The target was nucleoid-associated protein Cag_1190 from Chlorobium chlorochromatii: MAMPNLGDMMKQIQQAGEKMQEVQKQLERLVAHGEAGGGMVKATVSGKQKLLSLAIDPEIMDDYEMVQDLVVAAVNSALDASLKLAQDEIGKVTGGMMNPTELLKNLNLGQ

The starting antibody Fv, numbered sequentially along each chain, was: VH: QVQLVQSGAEVKKPGASVKVSCKASGYTFTDYVIHWVRQAPGQGLEWMGYIRPKSGSKKYNEKFKGKATMTSDTSASTAYMELSSLRSDDTAVYYCARTLQGSFFFHYWGQGTTVTVSS VL: DIVMTQSPSTLSASVGDRVTITCKASQSVESGLAWYQQKPGKAPKLLISDASSLQSGVPSRFSGSGSGTEFTLTISSLQPDDFATYFCQQSYGFPLTFGQGTKLEIK

The two are predicted to dock like this:
């Protein structure tokens, strides 16, 4: 009764799970920034694309529609930066052994 | 192929008014503000303000409040700037300009409208 | 108002020269600075946004650097097409303001 590589297969599954947890921990620590209007609005997001903060210059507050435009732009810029930062971090953690785009999809990033 | 095409040169006497037009094409006119910038002869550039065509809301440089009135006609995709009570120091080239999304940097400019005020 | 001061006011240079134009702000504008090129009778052309971001279609011999109160525009090897007036512009606060310009002339 041959059980070829069942123990090796289970070890590979566990190692992949541990690598995935490591990537998630690293991404949670990352912070990316975006801005719009020459810095009148600044957004900060995590490596997992969660919006953490906004800073809005009071000078634009008299134009609420411009505030809306700039917030959208700053947040999108921060999200773009977060995605690139996550791709770079995955490359570092995995030594380039994993496809960053595929791994980000498995972590529900870039949706 | 964003284009901003401005009305032609104007020669006016002191005390008159002038209305400069800026017709936009190649994009959705109501999605972007239109800025106005002037350049007196041999001088640098001065930001005058912007208008949001969708709502008609405006922001003026305080220097030009009372001098300039910005309006727009969304059905014609055209922004306007009226200068009142013209003086010789209102002689300048007047530009309309548009930014990229989320920016106050002017990527698109009209060709300019020369307004000359002379006695 | 944030005052933008350029130096020099006029710069004479030859084709192939490396030239540097400086823009100083009266208070920090962070990275909210652009550079424009303007030729006689023409509208300004945006060269650089956000202090250092080169615009599409602008030759790579143009570069920008700086943050806060001091910024530079550098042309690494001057070409005949580069003789023009250059303006900086801050977008950090209203009113938006421009430098007084630097005229780059052929020597």
């Amino acid at each position: 009764m041959a059980m070829p590589n069942l123990g090796d297969m289970m070890k590979q599954i566990q190692q992949a799970g541990e690598k995935m947890q490591e990537v998630q921990k690293q991404l949670e620590r990352l912070v990316a920034h975006g801005e719009a209007g020459g810095g009148m609005v600044k957004a900060t997001v995590s490596g997992k694309q969660k919006l953490l903060s906004l800073a809005i210059d009071p000078e634009i507050m008299d134009d609420y529609e411009m505030v809306q435009d700039l917030v959208v732009a700053a947040v999108n810029s921060a999200l773009d930066a977060s995605l690139k930062l996550a791709q770079d971090e995955i490359g570092k953690v995995t030594g380039g052994m994993m496809n960053p785009t595929e791994l980000l999809k498995n972590l529900n990033l870039g949706q | 192929q964003v284009q901003l095409v401005q009305s032609g040169a104007e020669v006016k006497k002191p005390g008159a008014s002038v209305k400069v037009s800026c017709k936009a094409s190649g994009y959705t006119f109501t999605d972007y503000v239109i800025h106005w910038v002037r350049q007196a002869p041999g001088q640098g550039l001065e930001w005058m303000g912007y208008i949001r065509p969708k709502s008609g809301s405006k922001k003026y440089n305080e220097k030009f409040k009372g001098k300039a009135t910005m309006t727009s006609d969304t059905s014609a995709s055209t922004a306007y700037m009226e200068l009142s009570s013209l003086r010789s120091d209102d002689t300048a080239v007047y530009y309309c300009a548009r930014t990229l999304q989320g920016s106050f940097f002017f990527h698109y400019w009209g060709q300019g409208t020369t307004v000359t005020v002379s006695s | 108002d944030i005052v933008m001061t350029q130096s020099p006011s006029t710069l004479s240079a030859s084709v192939g020269d490396r030239v540097t134009i400086t823009c100083k702000a009266s208070q920090s504008v962070e990275s909210g600075l652009a550079w424009y090129q303007q030729k006689p009778g023409k509208a300004p052309k945006l060269l650089i946004s956000d202090a250092s971001s080169l615009q599409s279609g602008v030759p790579s011999r143009f570069s920008g650097s700086g943050s806060g109160t001091e910024f530079t525009l550098t042309i690494s090897s001057l070409q005949p097409d580069d003789f023009a007036t250059y303006f900086c512009q801050q977008s950090y606060g209203f009113p938006l303001t421009f430098g007084q310009g630097t005229k780059l002339e052929i020597k």

Every structure and outcome here reflects a prediction model's view of the interface, not a laboratory measurement.

In the first step, I judged heavy-chain Ser57→Leu a predicted loser for binding against the starting design, the initial incumbent. This CDR-H2 serine had hydrogen-bonded to target Glu65, which a leucine side chain cannot do. The variant could not be placed reliably on the target, so blaming that bond was only an inference.

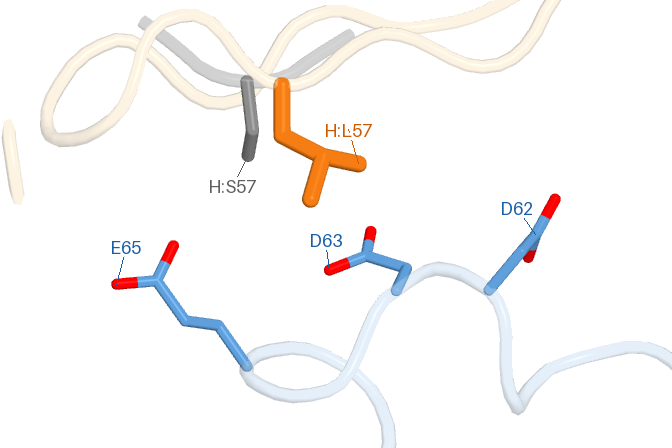
Heavy-chain Ser57→Leu is shown with the old side chain in gray, the new one in orange and target Asp62, Asp63 and Glu65 in blue. These views use one predicted model apiece and draw its polar contacts as dashes; the description keeps to bonds found in a majority of the models.

With light-chain Phe94→Asn, in CDR-L3, predicted affinity decreased. The phenylalanine had rested against target Met40, Glu59 and Ile60, with a backbone hydrogen bond to Glu59. The variant had no dependable pose, perhaps because a small polar amide made a poor partner for that partly greasy patch.

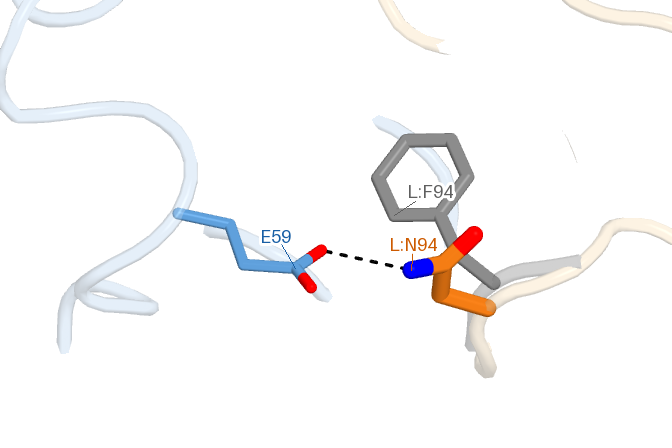
Light-chain Phe94→Asn is shown near target Glu59, with the old binder laid onto the new pose.

The binder with heavy-chain Val33→Leu and light-chain Glu30→Leu and Phe94→Met was a weaker predicted hit than the incumbent. The CDR-H1 valine had lain against target Met66, the CDR-L1 glutamate had formed a salt bridge with target Lys42, and the phenylalanine had covered target Met40. No trustworthy pose emerged, and the loss could not be assigned to any one swap.

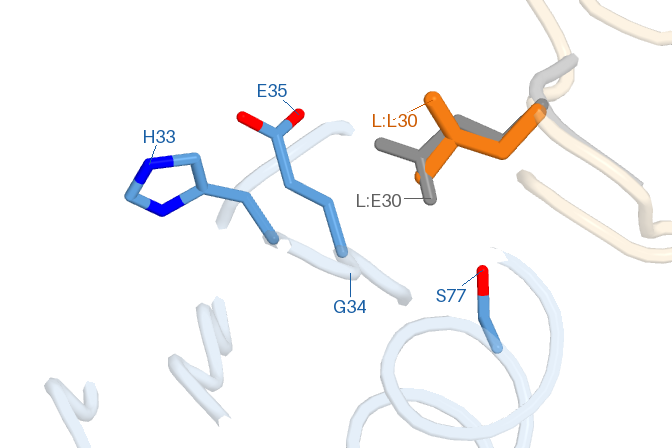
Light-chain Glu30→Leu is shown near target His33, Gly34, Glu35 and Ser77, with the old binder laid onto the new pose.

My reading was that heavy-chain Gly102→Glu with light-chain Gly32→Ser and Tyr92→Ser strengthened predicted binding, and all three were carried forward. In light-chain CDR-L1, Gly32 had only grazed target Gly38, whereas serine sat against it and hydrogen-bonded to its backbone. A small hydroxyl suits a glycine loop, whose backbone lies exposed. Heavy-chain Glu102 in CDR-H3 kept the backbone-to-backbone bond with target Gly37, while light-chain position 92 in CDR-L3 stayed peripheral. The new bond was a plausible contributor, but no swap was tested alone.

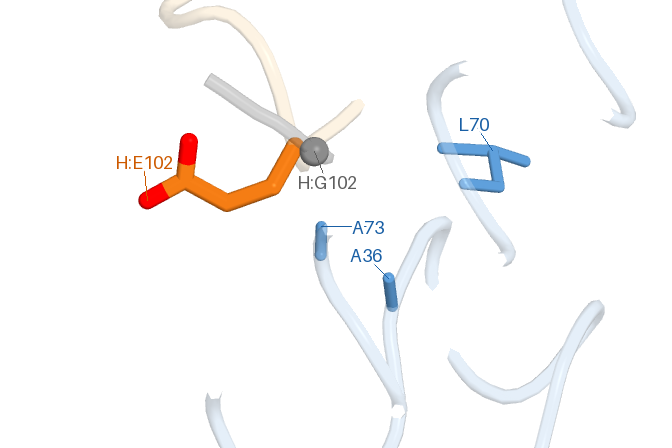
Heavy-chain Gly102→Glu is shown with target Ala36, Leu70 and Ala73.

As for heavy-chain Arg52→Tyr and Ser55→Asn with light-chain Ser91→Trp, the design was predicted to bind far more loosely. In CDR-H2, the arginine had formed salt bridges with target Glu65 and Asp69, and the serine had hydrogen-bonded to Glu65. Light-chain Ser91 had skimmed target Gly37, Gly38 and Met40. Removing a positive charge beside an acidic helix could have hurt, as could crowding the glycine loop, but there was no reliable pose to decide between them.

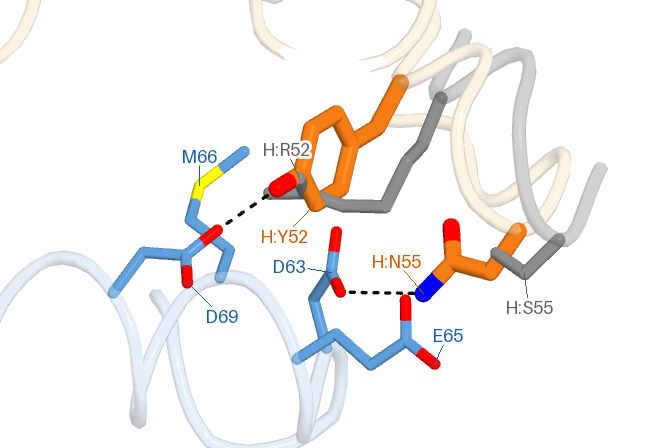
Heavy-chain Arg52→Tyr and Ser55→Asn are shown with target Asp63, Glu65, Met66 and Asp69.

I counted light-chain Gly93→Tyr, in CDR-L3, a loser for predicted binding. Both residues made only glancing contact with target Met40 and Glu59. Elsewhere, heavy-chain Gln101 gained a hydrogen bond to target Asp69, and light-chain Ser92 gained one to the backbone of target Gly38. These contacts did not explain the decline.

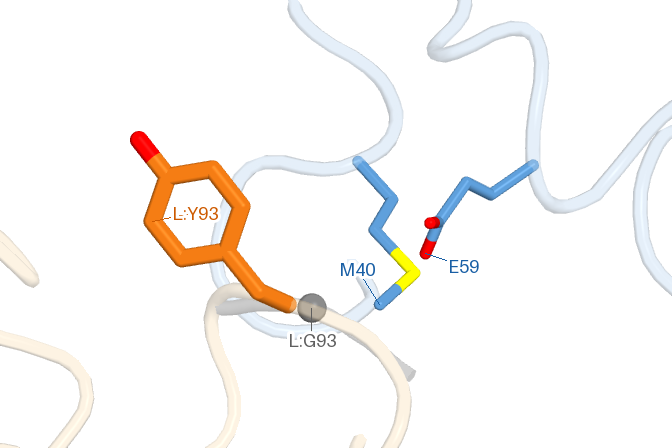
Light-chain Gly93→Tyr is shown with target Met40 and Glu59.

For the variant with light-chain Ser91→Gln, Ser92→Asn and Phe94→Asn, computed affinity fell sharply. The serines had been marginal contacts, while the phenylalanine had leaned on target Met40 and Glu59. No credible pose remained. The swap at light-chain 94 had already hurt alone, making it a reasonable suspect, though its CDR-L3 neighbours may have added to the damage.

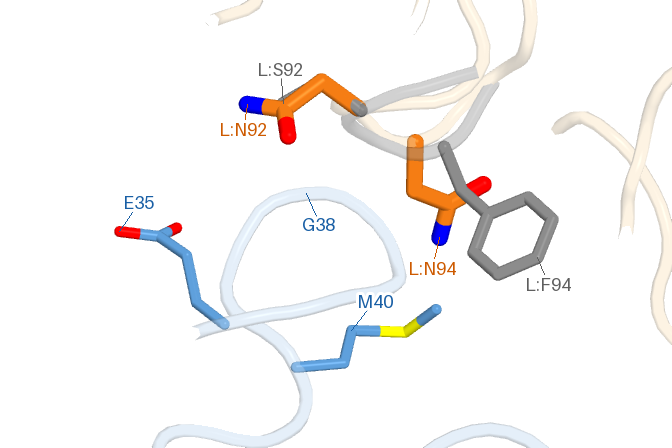
Light-chain Phe94→Asn and Ser92→Asn are shown near target Glu35, Gly38 and Met40, with the old binder laid onto the new pose.

The binder with heavy-chain Gln101→Val was a stronger predicted hit and became the incumbent. The CDR-H3 glutamine had hardly reached target Asp69 and Leu70, while valine settled against Asp69. Light-chain Ser92 gained a hydrogen bond to the target Gly38 backbone, although heavy-chain Arg52 lost its bridge to target Glu65 and heavy-chain Phe104 left target Leu70. A compact, less flexible side chain may have fitted the helix surface more readily.

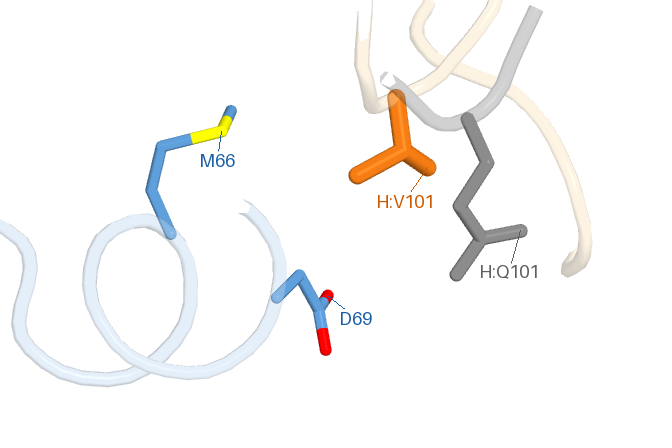
Heavy-chain Gln101→Val is shown with target Met66 and Asp69.

My reading of heavy-chain Ser57→Leu, retried on this incumbent, was that it left predicted binding about unchanged, and it was not kept. Here the serine had hydrogen-bonded to target Asp63, and leucine lay against that residue instead. Heavy-chain Arg52 gained salt bridges to target Asp63 and Glu65, perhaps offsetting losses that included the bond from heavy-chain Ser55 to Glu65. The cost of this swap evidently depended on the surrounding design.

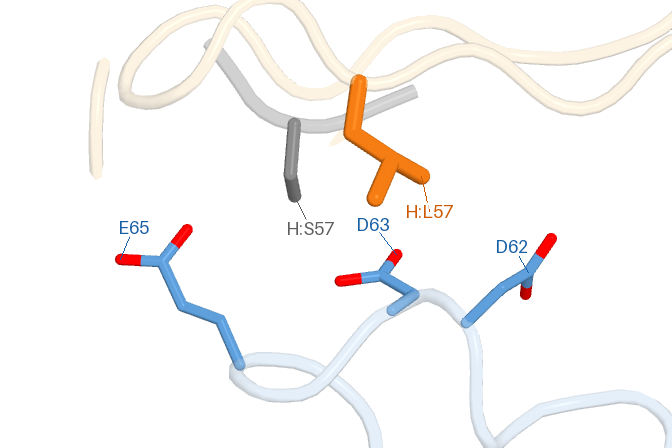
Heavy-chain Ser57→Leu is shown with target Asp62, Asp63 and Glu65.

As for light-chain Glu30→Trp, the modelled binding was probably looser. Glutamate had paired with target Lys42 while sitting near the like charge of target Glu35. Tryptophan merely brushed Lys42, so it seemed to surrender the salt bridge without finding a surface for its large ring.

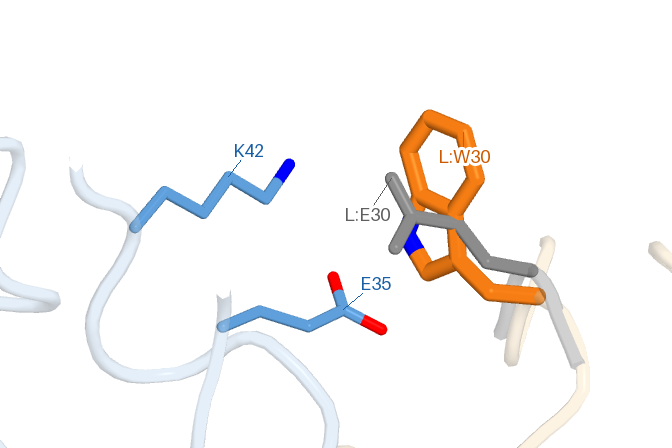
Light-chain Glu30→Trp is shown with target Glu35 and Lys42.

I judged heavy-chain Tyr50→Asn a predicted loser for binding. This CDR-H2 tyrosine had hydrogen-bonded to target Asp63 and pressed against target Met66, whereas asparagine held no steady contact. Heavy-chain Lys59 also lost its bridge to target Asp62, and heavy-chain Phe104 came away from target Gly37 and Met66. The shorter side chain apparently lacked the reach and surface to support this region.

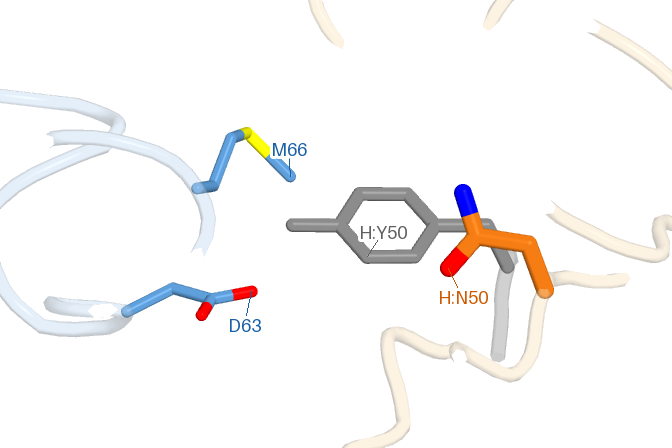
Heavy-chain Tyr50→Asn is shown with target Asp63 and Met66.

With light-chain Glu30→Met, predicted affinity was roughly maintained, and the incumbent stayed. Methionine gave up the bridge to target Lys42, but removed the like-charge pairing with target Glu35 and nestled against it. Heavy-chain Arg52 also regained its bridge to target Glu65. The Lys42 bridge thus looked replaceable when a flexible side chain found other contact.

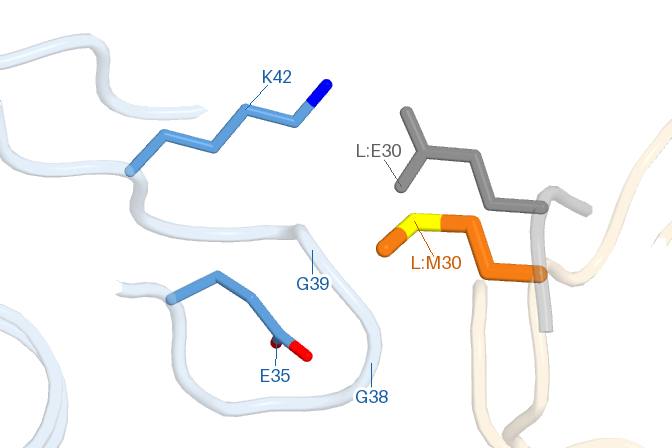
Light-chain Glu30→Met is shown with target Glu35, Gly38, Gly39 and Lys42.

The binder with heavy-chain Ser57→Asn and light-chain Ser32→Val and Ser92→Ile was a weaker predicted hit than the incumbent. The asparagine lost the hydrogen bond to target Asp63. Both light-chain serines had bonded to the target Gly38 backbone; valine kept only close contact, and isoleucine scarcely reached it. Gains elsewhere, including a bridge from heavy-chain Arg52 to target Asp63, did not compensate. The small hydroxyls seemed useful as a group, though this step could not rank them.

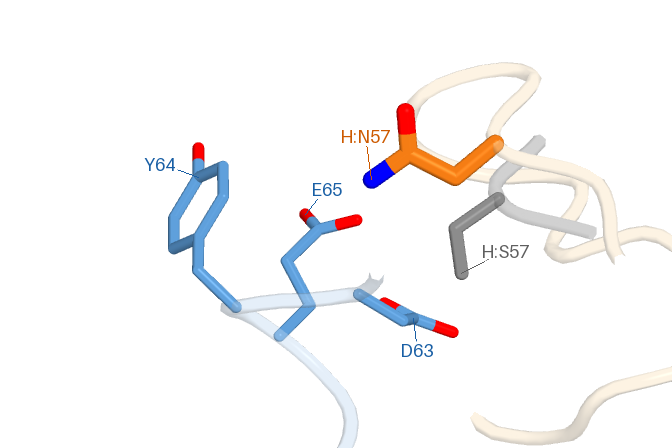
Heavy-chain Ser57→Asn is shown with target Asp63, Tyr64 and Glu65.

My reading was that heavy-chain Phe104→Ile greatly weakened predicted binding. The CDR-H3 ring had lain against target Gly37 and Met66, and without it the binder could not be confidently placed. Isoleucine is also hydrophobic, which suggested that the ring's size or flat shape mattered.

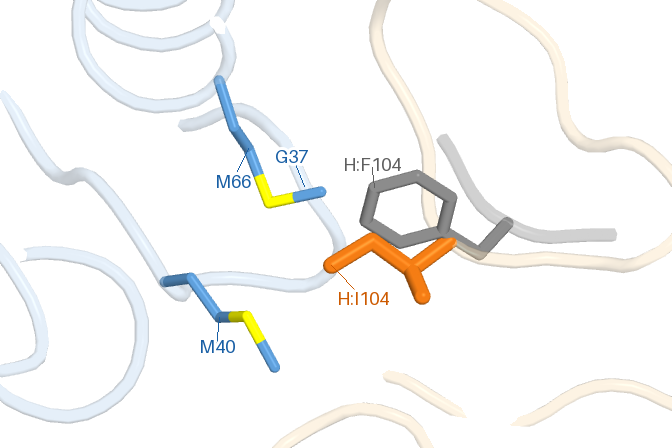
Heavy-chain Phe104→Ile is shown with target Gly37, Met40 and Met66.

As for light-chain Phe94→Met on its own, the design was predicted to bind more tightly and became the incumbent. Phenylalanine had contacted target Met40 and Ile60, with a backbone bond to target Glu59. Methionine stayed on Met40 and, in a shifted pose, bonded backbone to backbone with target Gly38. Heavy-chain Tyr50 reached target Met40 but lost its bond to target Asp63. Heavy-chain Arg52 traded target Asp69 for Asp63, and heavy-chain Lys54 bridged to target Glu65. A flexible hydrophobe may have allowed this reseating. The same swap had belonged to an earlier losing trio, with different companions and a different background.

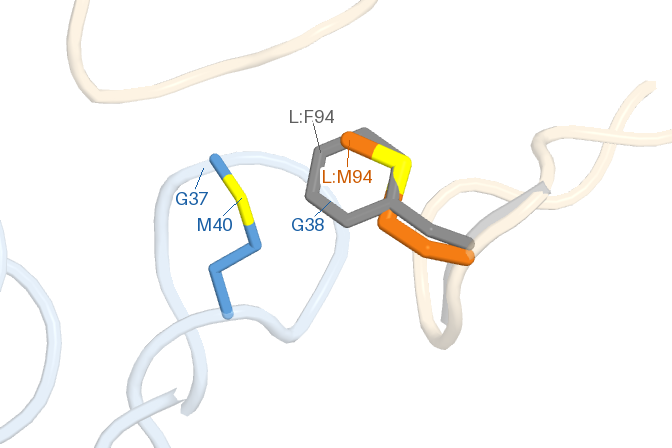
Light-chain Phe94→Met is shown near target Gly37, Gly38 and Met40, with the old binder laid onto the new pose.

I counted heavy-chain Ser57→Leu with light-chain Glu30→Leu and Ser91→Asp a predicted loser by a wide margin. Heavy-chain Leu57 still met target Asp63, but without serine's hydrogen bond. Light-chain position 30 went from resting on target His33 to grazing target Glu35, and light-chain Asp91 remained marginal. The pose shifted, taking heavy-chain Tyr50 off target Met40, and no single swap could be blamed for the size of the loss.

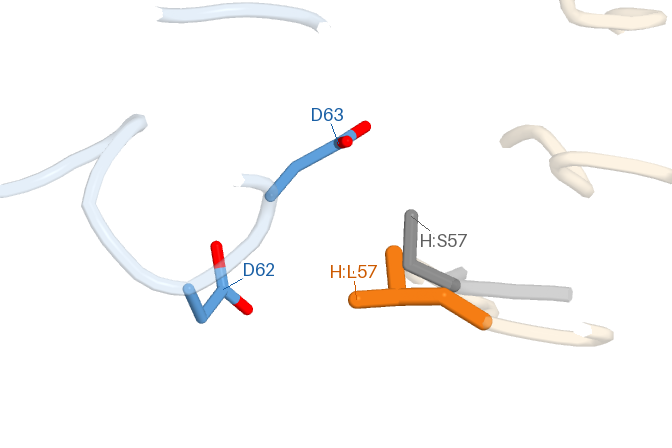
Heavy-chain Ser57→Leu is shown near target Asp62 and Asp63, with the old binder laid onto the new pose.

With light-chain Ser91→Asp alone, predicted affinity decreased. Both residues only skirted the target's glycine loop, yet the pose moved again. Heavy-chain Tyr50 left target Met40 and regained target Asp63, while heavy-chain Arg52 lost its hold on target Asp63 and Met66. Added negative charge may have been unwelcome near so acidic a site, although the direct contacts did not establish that.

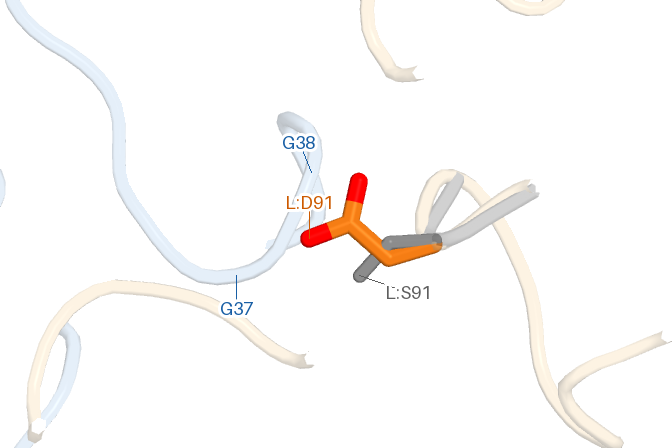
Light-chain Ser91→Asp is shown near target Gly37 and Gly38, with the old binder laid onto the new pose.

The binder with heavy-chain Phe104→Ala was a far weaker predicted hit than the incumbent. The ring had by then spanned target Gly37, Gly38 and Met40, a surface that a methyl group could hardly cover. As with isoleucine, no reliable pose survived, again suggesting a need for a broad, flat side chain.

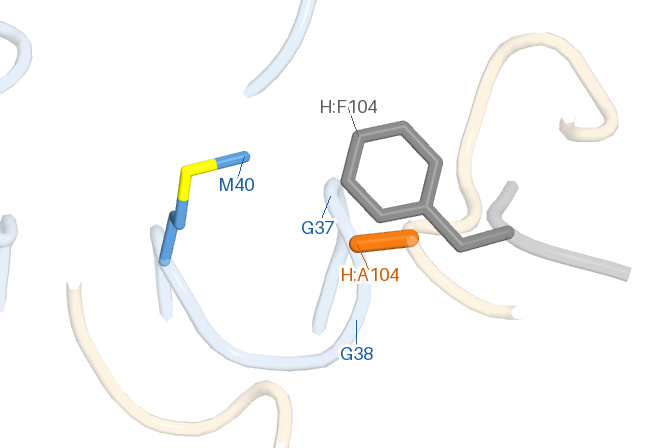
Heavy-chain Phe104→Ala is shown with target Gly37, Gly38 and Met40.

The best design carried heavy-chain Gln101→Val and Gly102→Glu with light-chain Gly32→Ser, Tyr92→Ser and Phe94→Met. Its predicted binding was far better than that of the starting design, and its interface was modelled with moderate confidence.

Its sequence was: VH: QVQLVQSGAEVKKPGASVKVSCKASGYTFTDYVIHWVRQAPGQGLEWMGYIRPKSGSKKYNEKFKGKATMTSDTSASTAYMELSSLRSDDTAVYYCARTLVESFFFHYWGQGTTVTVSS VL: DIVMTQSPSTLSASVGDRVTITCKASQSVESSLAWYQQKPGKAPKLLISDASSLQSGVPSRFSGSGSGTEFTLTISSLQPDDFATYFCQQSSGMPLTFGQGTKLEIK

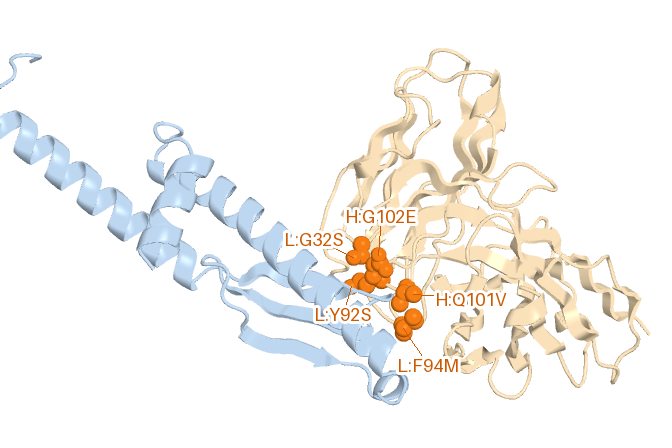
The whole final complex is shown with the target in pale blue, the binder in pale orange and the side chains that differ from the start as orange spheres.

The predictions favored hydrophobic cover over target Met40, Met66 and the glycine loop at Gly37 and Gly38. The clearest needs were aromatic rings at heavy-chain Phe104 and Tyr50, supported by a compact valine at heavy-chain 101 and a flexible methionine at light-chain 94. The loop's exposed backbone took hydrogen bonds from the backbones of heavy-chain Glu102 and light-chain Gly93 and Met94. Small serines were favored together at light-chain 32 and 92, which ended up bonded to target Glu35 and Lys42, respectively.

Along the target's acidic surface, the favored design presented positive charges and hydroxyls, although most were never tested singly. Heavy-chain Arg52, Ser55 and Ser57 met target Asp63, heavy-chain Lys54 met target Glu65, and heavy-chain Lys59 met target Asp57 and Glu59. Methionine at light-chain 30 and leucine at heavy-chain 57 were each tolerated in one background, without gain. The predictions argued against replacing either heavy-chain ring with a smaller side chain, against asparagine at light-chain 94, aspartate at light-chain 91 and tyrosine at light-chain 93, and probably against tryptophan at light-chain 30.